The target is a DUF2845 domain-containing protein from Luteibacter.

Target sequence: MKTLRFAAFALAAMFAGHASAASTVRFGQQVLSVGDTEGKVYQVAGQPTRTRPIESDHGGYQGDRLDYDTGAKTVQVFVRDGRVTRIEEINN

Starting antibody Fv, numbered sequentially along its heavy (H:) and light (L:) chains: VH: QVQLQQSGPELVRPGVSVKISCKGSGYTSIYYYMHWVKQSHAKSLEWIGVFRVNKDDTNYNQKFKGRATMTVDKSSSTAYMELARLTSEDSAIYYCAREEPFYSPDELIEYWGQGTSVTVSS VL: DIVLTQSPASLAVSLGQRATISCRASESLYSEGIEFLNWFQQKPGQPPKLLISAASYRASGVPARFIGSGSGTDFSLNIHPVEEDDTAMYFCQQDRSIRSTFGGGTKLEIK

Computed backbone of the complex, before any changes:
């Protein structure tokens, strides 16, 4: 249970482009940060390209991932309990 | 990478409209702002407005509101700016500039078109 | 609208020396942890090119001899050492407001 799935996920993250953690993303005059409300995410960034539910190994809901395909990069905004928990960028 | 190609020079009479195009290539995304900027013969730069493509809204410099109309055709990645009721004071170079989101808040990512010369002659 | 007052209007500097261009805003450009002041270079026949964003952040590919500084309402662009290639117009621009504005420009010439 802990071996191949975690290794595959870690390998996918390591090989899924040049992913890096970000604490913010800015659209013009507004900055989206960890801890912001989910409503602010939509107000600032608009509708995501994709939305994906996140589940634990037990299948329990752990929030959503909102993907923004911005061109050279994909910005991933993770939300749980109405708040941004993580922002990541991936080079496409 | 993003490249912006603007339509060619315009020579027009006073009182008519001109519609300038700005075609993007390199990436397909709706998460950007398209700005339009006027540069007069005195070399000064004047912001006309912005179309926020991700939010599908506009904001205009009050000086141009009611005369300038910005639109975007998302399927062709082409932005347009139409300027109505032209006078000799509208003779200038017009630029489009594409602003993209930045995950580093200090970094501005902006691409400029080559400019479109508009000459209004009587 | 936020007024940007740029000075001097023109500047002639000897090769290898320092050029200093100032930009003063009619109100603070600080918001959201950012100084919303940008610097552009424009060479003849070309569109403006971003040099500095957020008062002091050099854009990709911009040489280290371009240094932006300042905060609030008072900002400067320093170029040291000045090179032949630096002959251009320079503009400050604020994007703190969705209604962006530009300074009047500074013509830099190399003696």
């Amino acid at each position: 249970m802990k071996t191949l799935r975690f290794a595959a996920f870690a390998l996918a993250a390591m090989f899924a482009g040049h992913a890096s953690a970000a604490s913010t993303v800015r659209f013009g005059q507004q900055v989206l940060s960890v801890g912001d409300t989910e409503g602010k995410v939509y107000q600032v960034a608009g509708q995501p390209t994709r939305t994906r539910p996140i589940e634990s190994d037990h299948g329990g809901y752990q929030g959503d991932r909102l993907d923004y395909d911005t061109g050279a990069k994909t910005v991933q905004v993770f939300v749980r309990d109405g708040r941004v928990t993580r922002i990541e960028e991936i080079n496409n | 990478q993003v490249q912006l190609q603007q339509s060619g020079p315009e020579l027009v009479r006073p009182g008519v409209s001109v519609k300038i195009s700005c075609k993007g290539s390199g990436y397909t995304s709706i998460y950007y702002y398209m700005h339009w900027v006027k540069q007069s013969h005195a070399k000064s730069l004047e912001w006309i407005g912005v179309f926020r493509v991700n939010k599908d809204d506009t904001n205009y410099n009050q000086k141009f509101k009611g005369r300038a109309t910005m639109t975007v055709d998302k399927s062709s990645s082409t932005a347009y700016m139409e300027l109505a009721r032209l006078t000799s004071e509208d003779s200038a170079i017009y630029y489009c500039a594409r602003e993209e989101p930045f995950y580093s808040p200090d970094e501005l990512i902006e691409y400029w078109g080559q400019g479109t010369s508009v000459t209004v002659s009587s | 609208d936020i007024v940007l007052t740029q000075s001097p209007a023109s500047l002639a500097v000897s090769l290898g020396q320092r050029a200093t261009i100032s930009c003063r805003a009619s109100e603070s450009l600080y918001s959201e942890g950012i100084e919303f002041l940008n610097w552009f270079q424009q060479k003849p026949g070309q569109p403006p090119k971003l040099l500095i964003s957020a008062a002091s952040y050099r854009a990709s590919g911009v040489p280290a001899r371009f240094i932006g500084s300042g905060s609030g309402t008072d900002f400067s662009l320093n170029i040291h050492p000045v090179e032949e290639d630096d002959t251009a117009m320079y503009f400050c621009q604020q994007d703190r407001s969705i209604r962006s504005t530009f300074g009047g420009g500074t013509k830099l010439e190399i003696k």

All structures and binding outcomes here are predictions from modelled complexes, not measurements.

## Candidate 1

Q: How does H:Y27->F + H:Y33->F + L:F36->D + L:R96->G compare with the starting design?

A: It is far inferior by the score, so the start remains the working design. In CDR-H1, H:Y27 lies against target G71 and A72, and H:Y33 against target F27 and G28. L:F36 covers target R26 and Q29, while L:R96 only grazes Q29. The variant removes two hydroxyls, a ring and a positive charge and adds an acid, but it cannot be placed reliably, and no single replacement can be blamed.

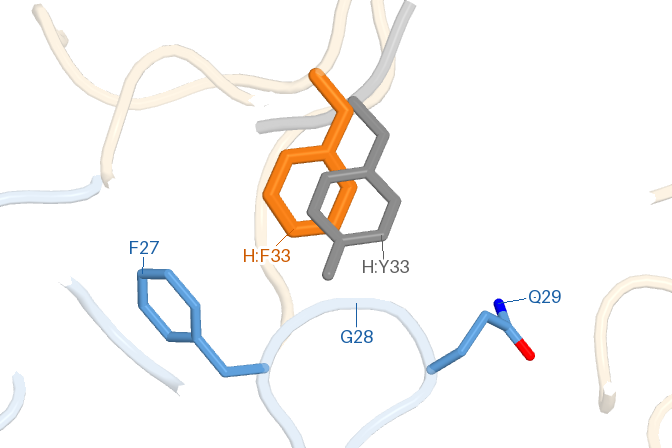
H:Y33->F beside target F27, G28 and Q29, with the old side chain gray, the new one orange and target residues blue. Here and below, any dashes link polar atoms that lie close in one sampled model; the description keeps to bonds found in a majority of the models.

## Candidate 2

Q: What does H:P101->L in CDR-H3 do?

A: It is expected to help, and it enters the working design. Proline touches target F27 and T70, whereas leucine keeps only F27. Packing also fades between H:Y33 and target F27 and G28, and between H:Y103 and target K73. These losses do not explain the gain, though removing proline's backbone constraint may let the loop settle better.

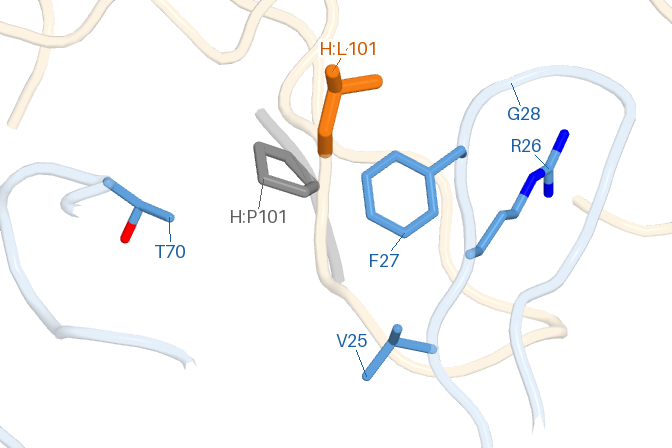
H:P101->L with target V25, R26, F27, G28 and T70.

## Candidate 3

Q: What follows from removing a CDR-H3 charge with H:E107->S?

A: The modelled interaction gets weaker. Glutamate only brushes target R26, and serine makes no lasting contact. H:P105 loses its backbone hydrogen bond to R26, although H:Y103 gains a bond to that arginine and L:I98 meets target Q29. The acid may offer R26 a useful longer-range attraction.

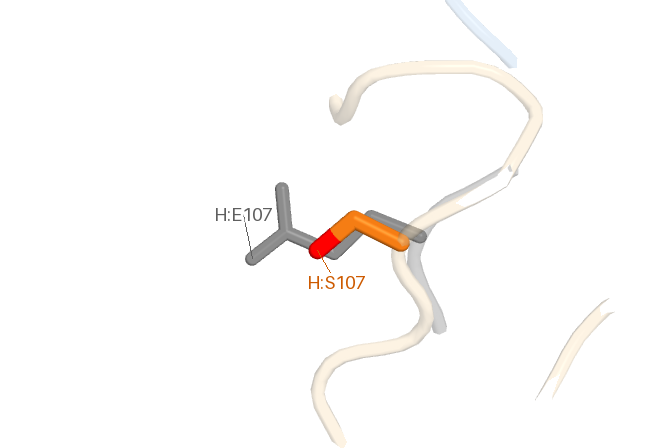
H:E107->S, with the old binder laid onto the new pose and no target residue near enough to draw.

## Candidate 4

Q: How does H:N54->F in CDR-H2 fare?

A: It is expected to hurt badly. Asparagine hydrogen-bonds to the backbone of target V44 and A45, at the end of a helix. A phenyl ring cannot make those bonds, which may be why, in this sequence context, no dependable complex emerges.

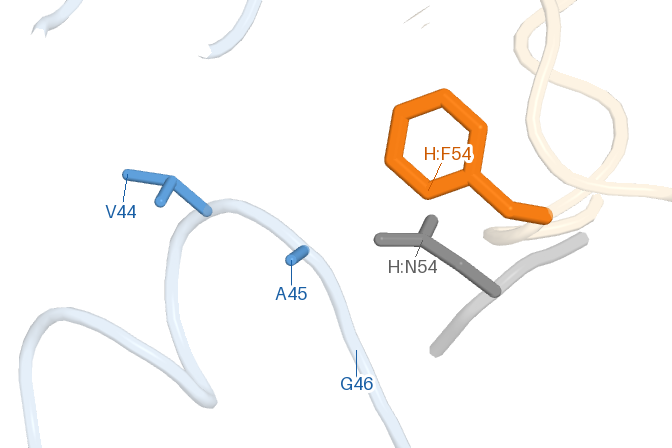
H:N54->F with target V44, A45 and G46.

## Candidate 5

Q: What is the effect of H:S29->I + H:K55->R + H:P105->V + H:L108->V, spread over the three heavy-chain CDRs?

A: The modelled interaction gets much weaker. In the working design, H:S29 hydrogen-bonds to the backbone of target D69 and T70, and H:K55 to that of target Q43. H:P105 rests on target T24 and bonds through its backbone to R26, while H:L108 has no stable contact. Isoleucine lacks serine's hydroxyl, a plausible cost, but the new placement is too uncertain to show a cause.

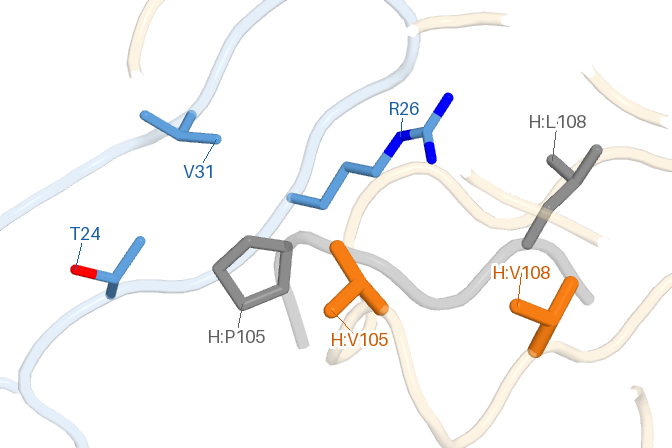
H:P105->V + H:L108->V laid onto the earlier design's pose, with target T24, R26 and V31.

## Candidate 6

Q: Where does H:N54->F + H:L101->P + L:S31->D + L:I98->V stand?

A: By the score it is far inferior. It gives up the side chain that bonds to target V44 and A45 and the leucine on target F27. L:S31 has no regular partner to lose, and L:I98 only skims target Q29. The new contacts cannot be trusted, but both heavy-chain replacements are unfavorable separately and probably contribute.

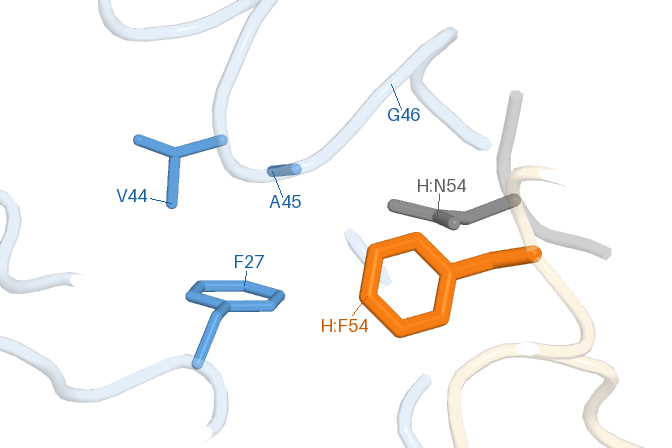
H:N54->F with target F27, V44, A45 and G46.

## Candidate 7

Q: What happens with H:Y33->A + H:L101->I + H:Y103->I + H:P105->H?

A: The set is expected to hurt greatly. H:A33 loses tyrosine's faint contact with target F27 and G28. H:I101 still meets F27, and H:I103 keeps the backbone pairing with target R26 while also leaning on it. H:H105, however, gives up proline's hold on target T24 and R26, and H:F102 loses its backbone bond to target K73. CDR-H3 may fit the target strand less well, though the four effects cannot be separated.

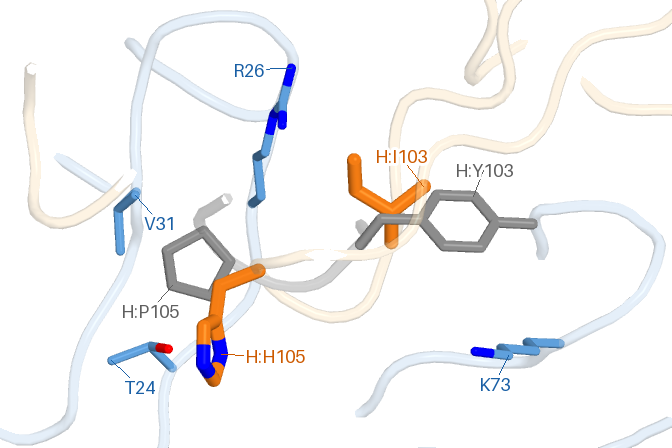
H:Y103->I + H:P105->H with target T24, R26, V31 and K73.

## Candidate 8

Q: What does a smaller ring in CDR-H1, H:Y31->H, do?

A: The modelled interaction becomes far weaker. Tyrosine lies against target Y68, D69 and T70 and hydrogen-bonds to the Q47 and T49 backbone and the T49 side chain. Histidine keeps the packing and the side-chain bond but loses both backbone bonds, presumably for lack of reach. H:S29, H:N54 and H:F102 also lose hydrogen bonds, suggesting that the tyrosine helps seat several loops.

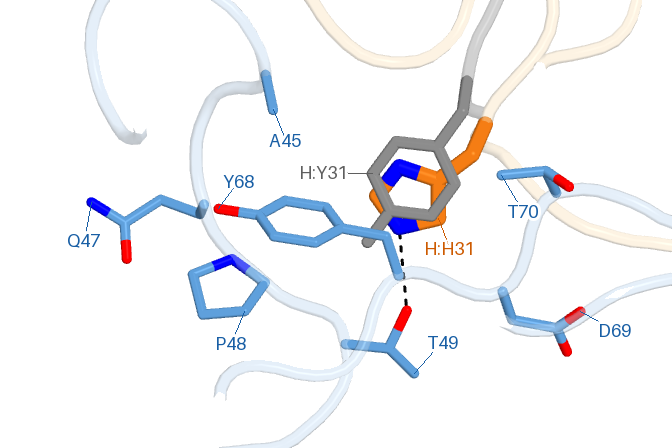
H:Y31->H with target A45, Q47, P48, T49, Y68, D69 and T70.

## Candidate 9

Q: How does H:Y33->Q in CDR-H1 compare with the working design?

A: It is far inferior by the score. Tyrosine only grazes target F27 and G28, and glutamine only G28, so direct contacts explain little. Elsewhere, H:Y27 leaves target A72 and H:P105 loses its bond to target R26, while L:E32 gains one to the backbone of target V31. In this context the ring may help position nearby loops.

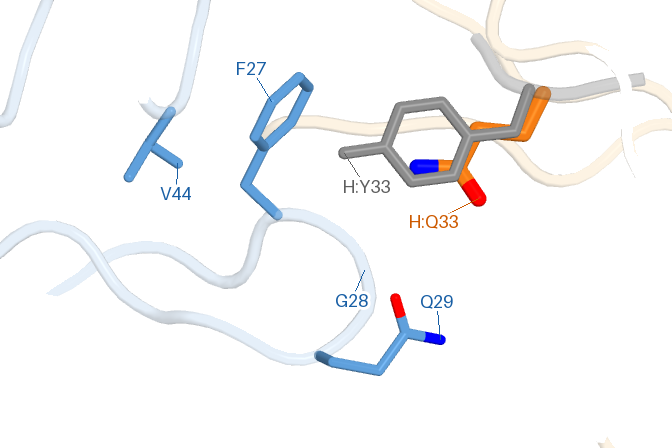
H:Y33->Q with target F27, G28, Q29 and V44.

## Candidate 10

Q: What does a larger ring, H:Y31->W, do?

A: It is expected to hurt. Tryptophan contacts target F27, A45, Y68 and T70 and bonds to the D69 backbone, but tyrosine's bonds to Q47 and T49 disappear. H:S29 and H:N54 lose contacts, while H:Y103 and L:E32 gain hydrogen bonds. The broader aromatic surface seems to repay only part of what is lost.

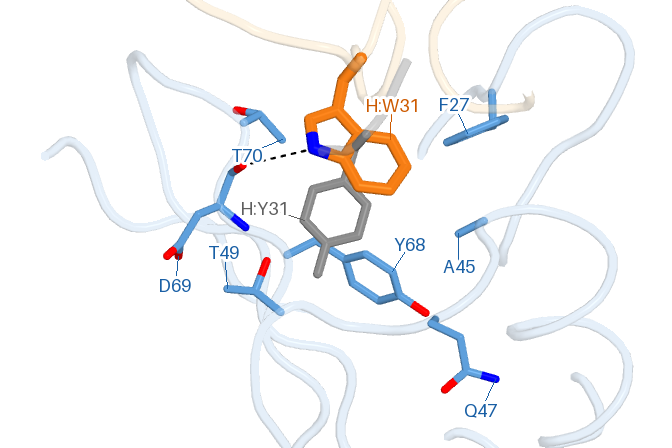
H:Y31->W with target F27, A45, Q47, T49, Y68, D69 and T70.

## Candidate 11

Q: What about an aliphatic side chain, H:Y31->L?

A: The modelled interaction gets much weaker. Leucine touches target Y68 and T70 but makes none of tyrosine's hydrogen bonds. H:Y27, H:N54 and H:P105 also lose contacts, although H:Y103 gains a bond to target R26. Together with histidine and tryptophan, this suggests that the site prefers a ring carrying a well-placed polar tip.

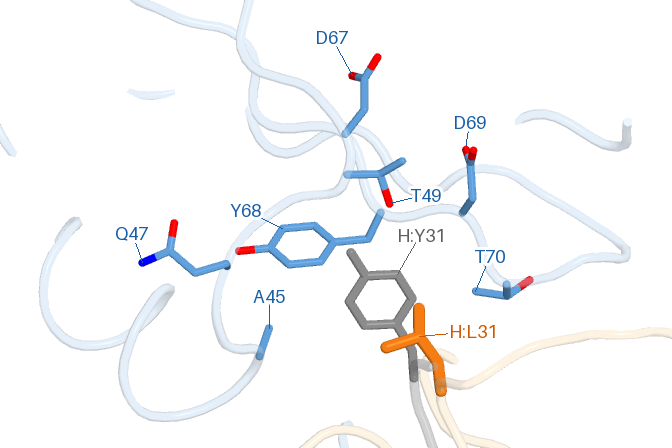
H:Y31->L with target A45, Q47, T49, D67, Y68, D69 and T70.

## Candidate 12

Q: How does the isomer swap H:L101->I fare?

A: It is far inferior by the score. Leucine sits against target F27, whereas isoleucine only skims R26, F27 and G28. Neighboring H:F102 loses its backbone bonds to target R26 and K73, though H:Y103 gains a bond to R26. Branching close to the backbone may disturb the loop's fit.

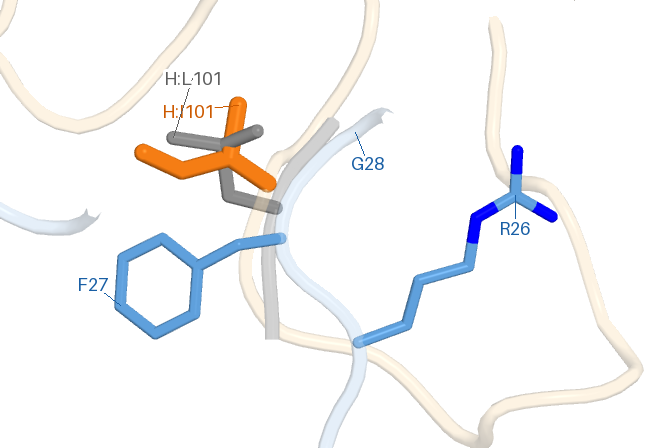
H:L101->I with target R26, F27 and G28.

## Candidate 13

Q: What comes of H:Y33->G + L:D95->G + L:S97->I + L:I98->T, mostly in CDR-L3?

A: These replacements are expected to hurt severely. In the working design, L:D95 forms a salt bridge with target R26 and a backbone hydrogen bond to Q29, while the other three touch the target only lightly. Losing the charge and adding two flexible glycines are plausible causes, but the variant has no reliable placement to confirm either.

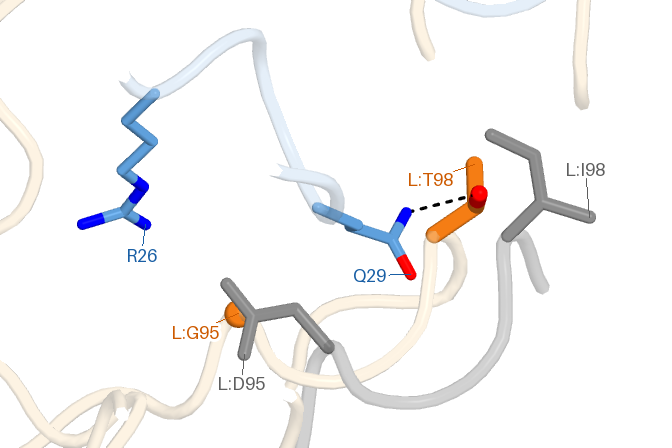
L:D95->G + L:I98->T with target R26 and Q29.

## Candidate 14

Q: What does H:F102->L + H:P105->I + L:E32->L + L:R96->K do?

A: The modelled interaction gets weaker. H:L102 keeps the backbone pairing with target R26 but loses the ring's packing against target F27, Y68, T70 and V75, along with the bond to K73. H:I105 spreads along target T24, V25 and R26 without proline's backbone bond. L:L32 still meets target V31, and L:K96 still grazes Q29. The missing ring is a likely contributor, though it is not isolated here.

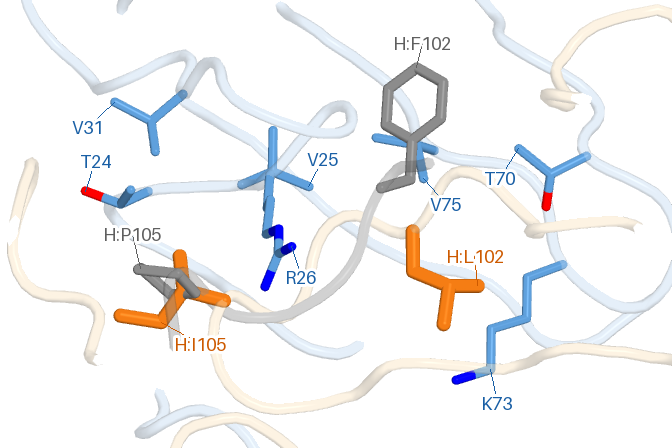
H:F102->L + H:P105->I with target T24, V25, R26, V31, T70, K73 and V75.

## Candidate 15

Q: How does H:F102->S perform on its own?

A: It is inferior by the score. Serine retains the backbone pairing with target R26 but cannot cover the largely nonpolar patch of F27, Y68, T70 and V75. The binder shifts, bringing H:Y33 and H:N54 onto target F27, while H:Y103 and H:P105 lose backbone bonds to R26. The ring appears to anchor CDR-H3.

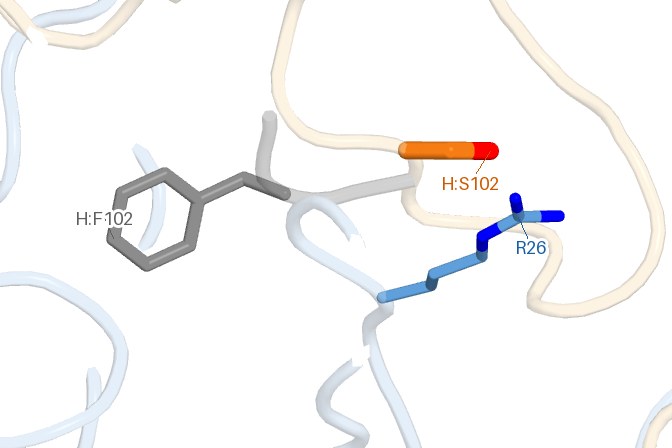
H:F102->S with target R26, the old binder laid onto the new pose.

## Candidate 16

Q: What is the effect of H:T28->N + H:Y33->Q + H:N54->F + H:Y103->S?

A: The modelled interaction gets stronger, and all four replacements join the working design. H:F54 trades hydrogen bonds to target V44 and A45 for packing against F27 and A45. H:Q33 grazes target Q29 instead of F27 and G28, H:N28 still brushes target G71, and H:S103 keeps the backbone pairing with target R26. H:L101 gains a backbone pairing with target G28 as H:F102 loses its own with R26, and H:Y31 gains target F27 while losing its bonds to T49.

H:Y33->Q and H:N54->F are each far inferior alone, so their effects depend on context. Perhaps removing tyrosine bulk lets the loops close around target F27, but no single replacement can take the credit.

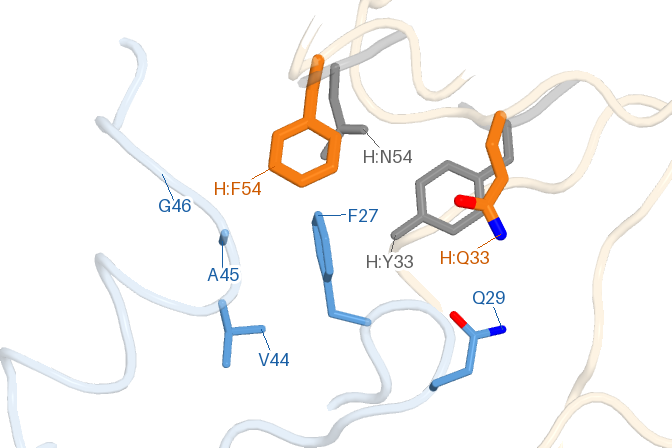
H:N54->F + H:Y33->Q with target F27, Q29, V44, A45 and G46, the old binder laid onto the new pose.

## Candidate 17

Q: What does H:E107->S do in this new working design?

A: Once again it is expected to hurt, so glutamate stays. A marginal contact with target R26 gives way to no lasting contact at all. That small change hardly explains the result, but the same outcome in two backgrounds fits a role for the charge or for loop support.

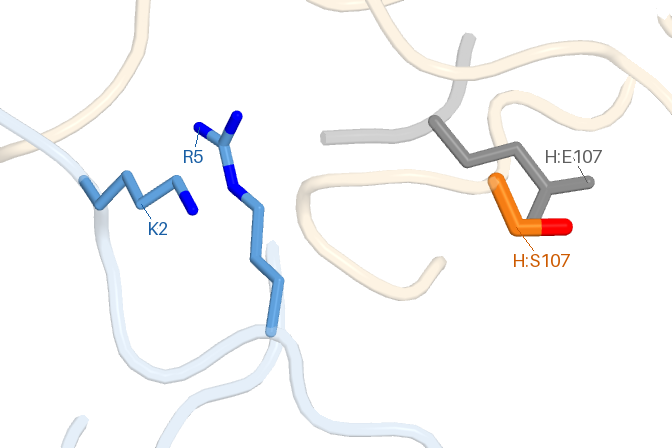
H:E107->S with target K2 and R5.

## The resulting design

Candidate 16 is the best overall. It carries H:T28->N + H:Y33->Q + H:N54->F + H:P101->L + H:Y103->S, is far superior to the start by the score, and has a confidently modelled interface.

Final sequence: VH: QVQLQQSGPELVRPGVSVKISCKGSGYNSIYYQMHWVKQSHAKSLEWIGVFRVFKDDTNYNQKFKGRATMTVDKSSSTAYMELARLTSEDSAIYYCAREELFSSPDELIEYWGQGTSVTVSS VL: DIVLTQSPASLAVSLGQRATISCRASESLYSEGIEFLNWFQQKPGQPPKLLISAASYRASGVPARFIGSGSGTDFSLNIHPVEEDDTAMYFCQQDRSIRSTFGGGTKLEIK

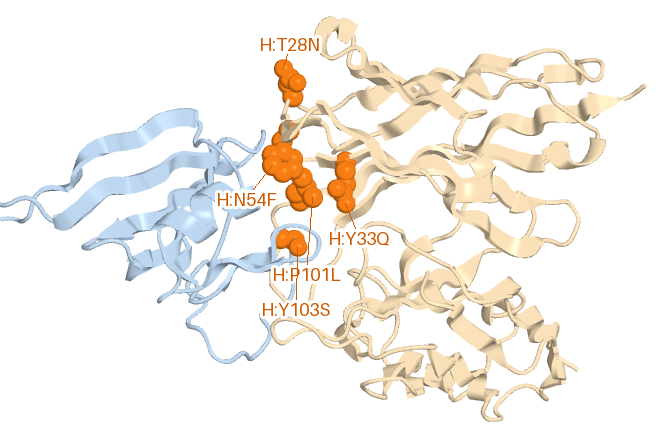
The whole final complex, with the target pale blue, the binder pale orange and side chains that differ from the start as orange spheres.

## What this target wants

The predictions favor aromatic and nonpolar side chains gathered around target F27. These include tyrosine at H:31, which also bonds to the target Q47 backbone, leucine at H:101, and phenylalanine at H:102, which extends over target V25, Y68, T70 and V75. Phenylalanine at H:54 is favored only in the combination with H:N28, H:Q33 and H:S103.

They also favor CDR-H3 backbone pairing with target R26 and G28, a role that serine can fill at H:103, and keeping glutamate at H:107. Other contacts in the best model are not tested singly. H:Y27 and H:S29 cover target T70, H:P105 rests on target T24, and L:I34 and L:F36 lie against target R26. The acids L:D95 and L:E32 form salt bridges with target R26 and K40, respectively.

The predictions argue against histidine, leucine or tryptophan at H:31, proline or isoleucine at H:101, removing the ring at H:102, serine at H:107, and making either H:Y33->Q or H:N54->F alone.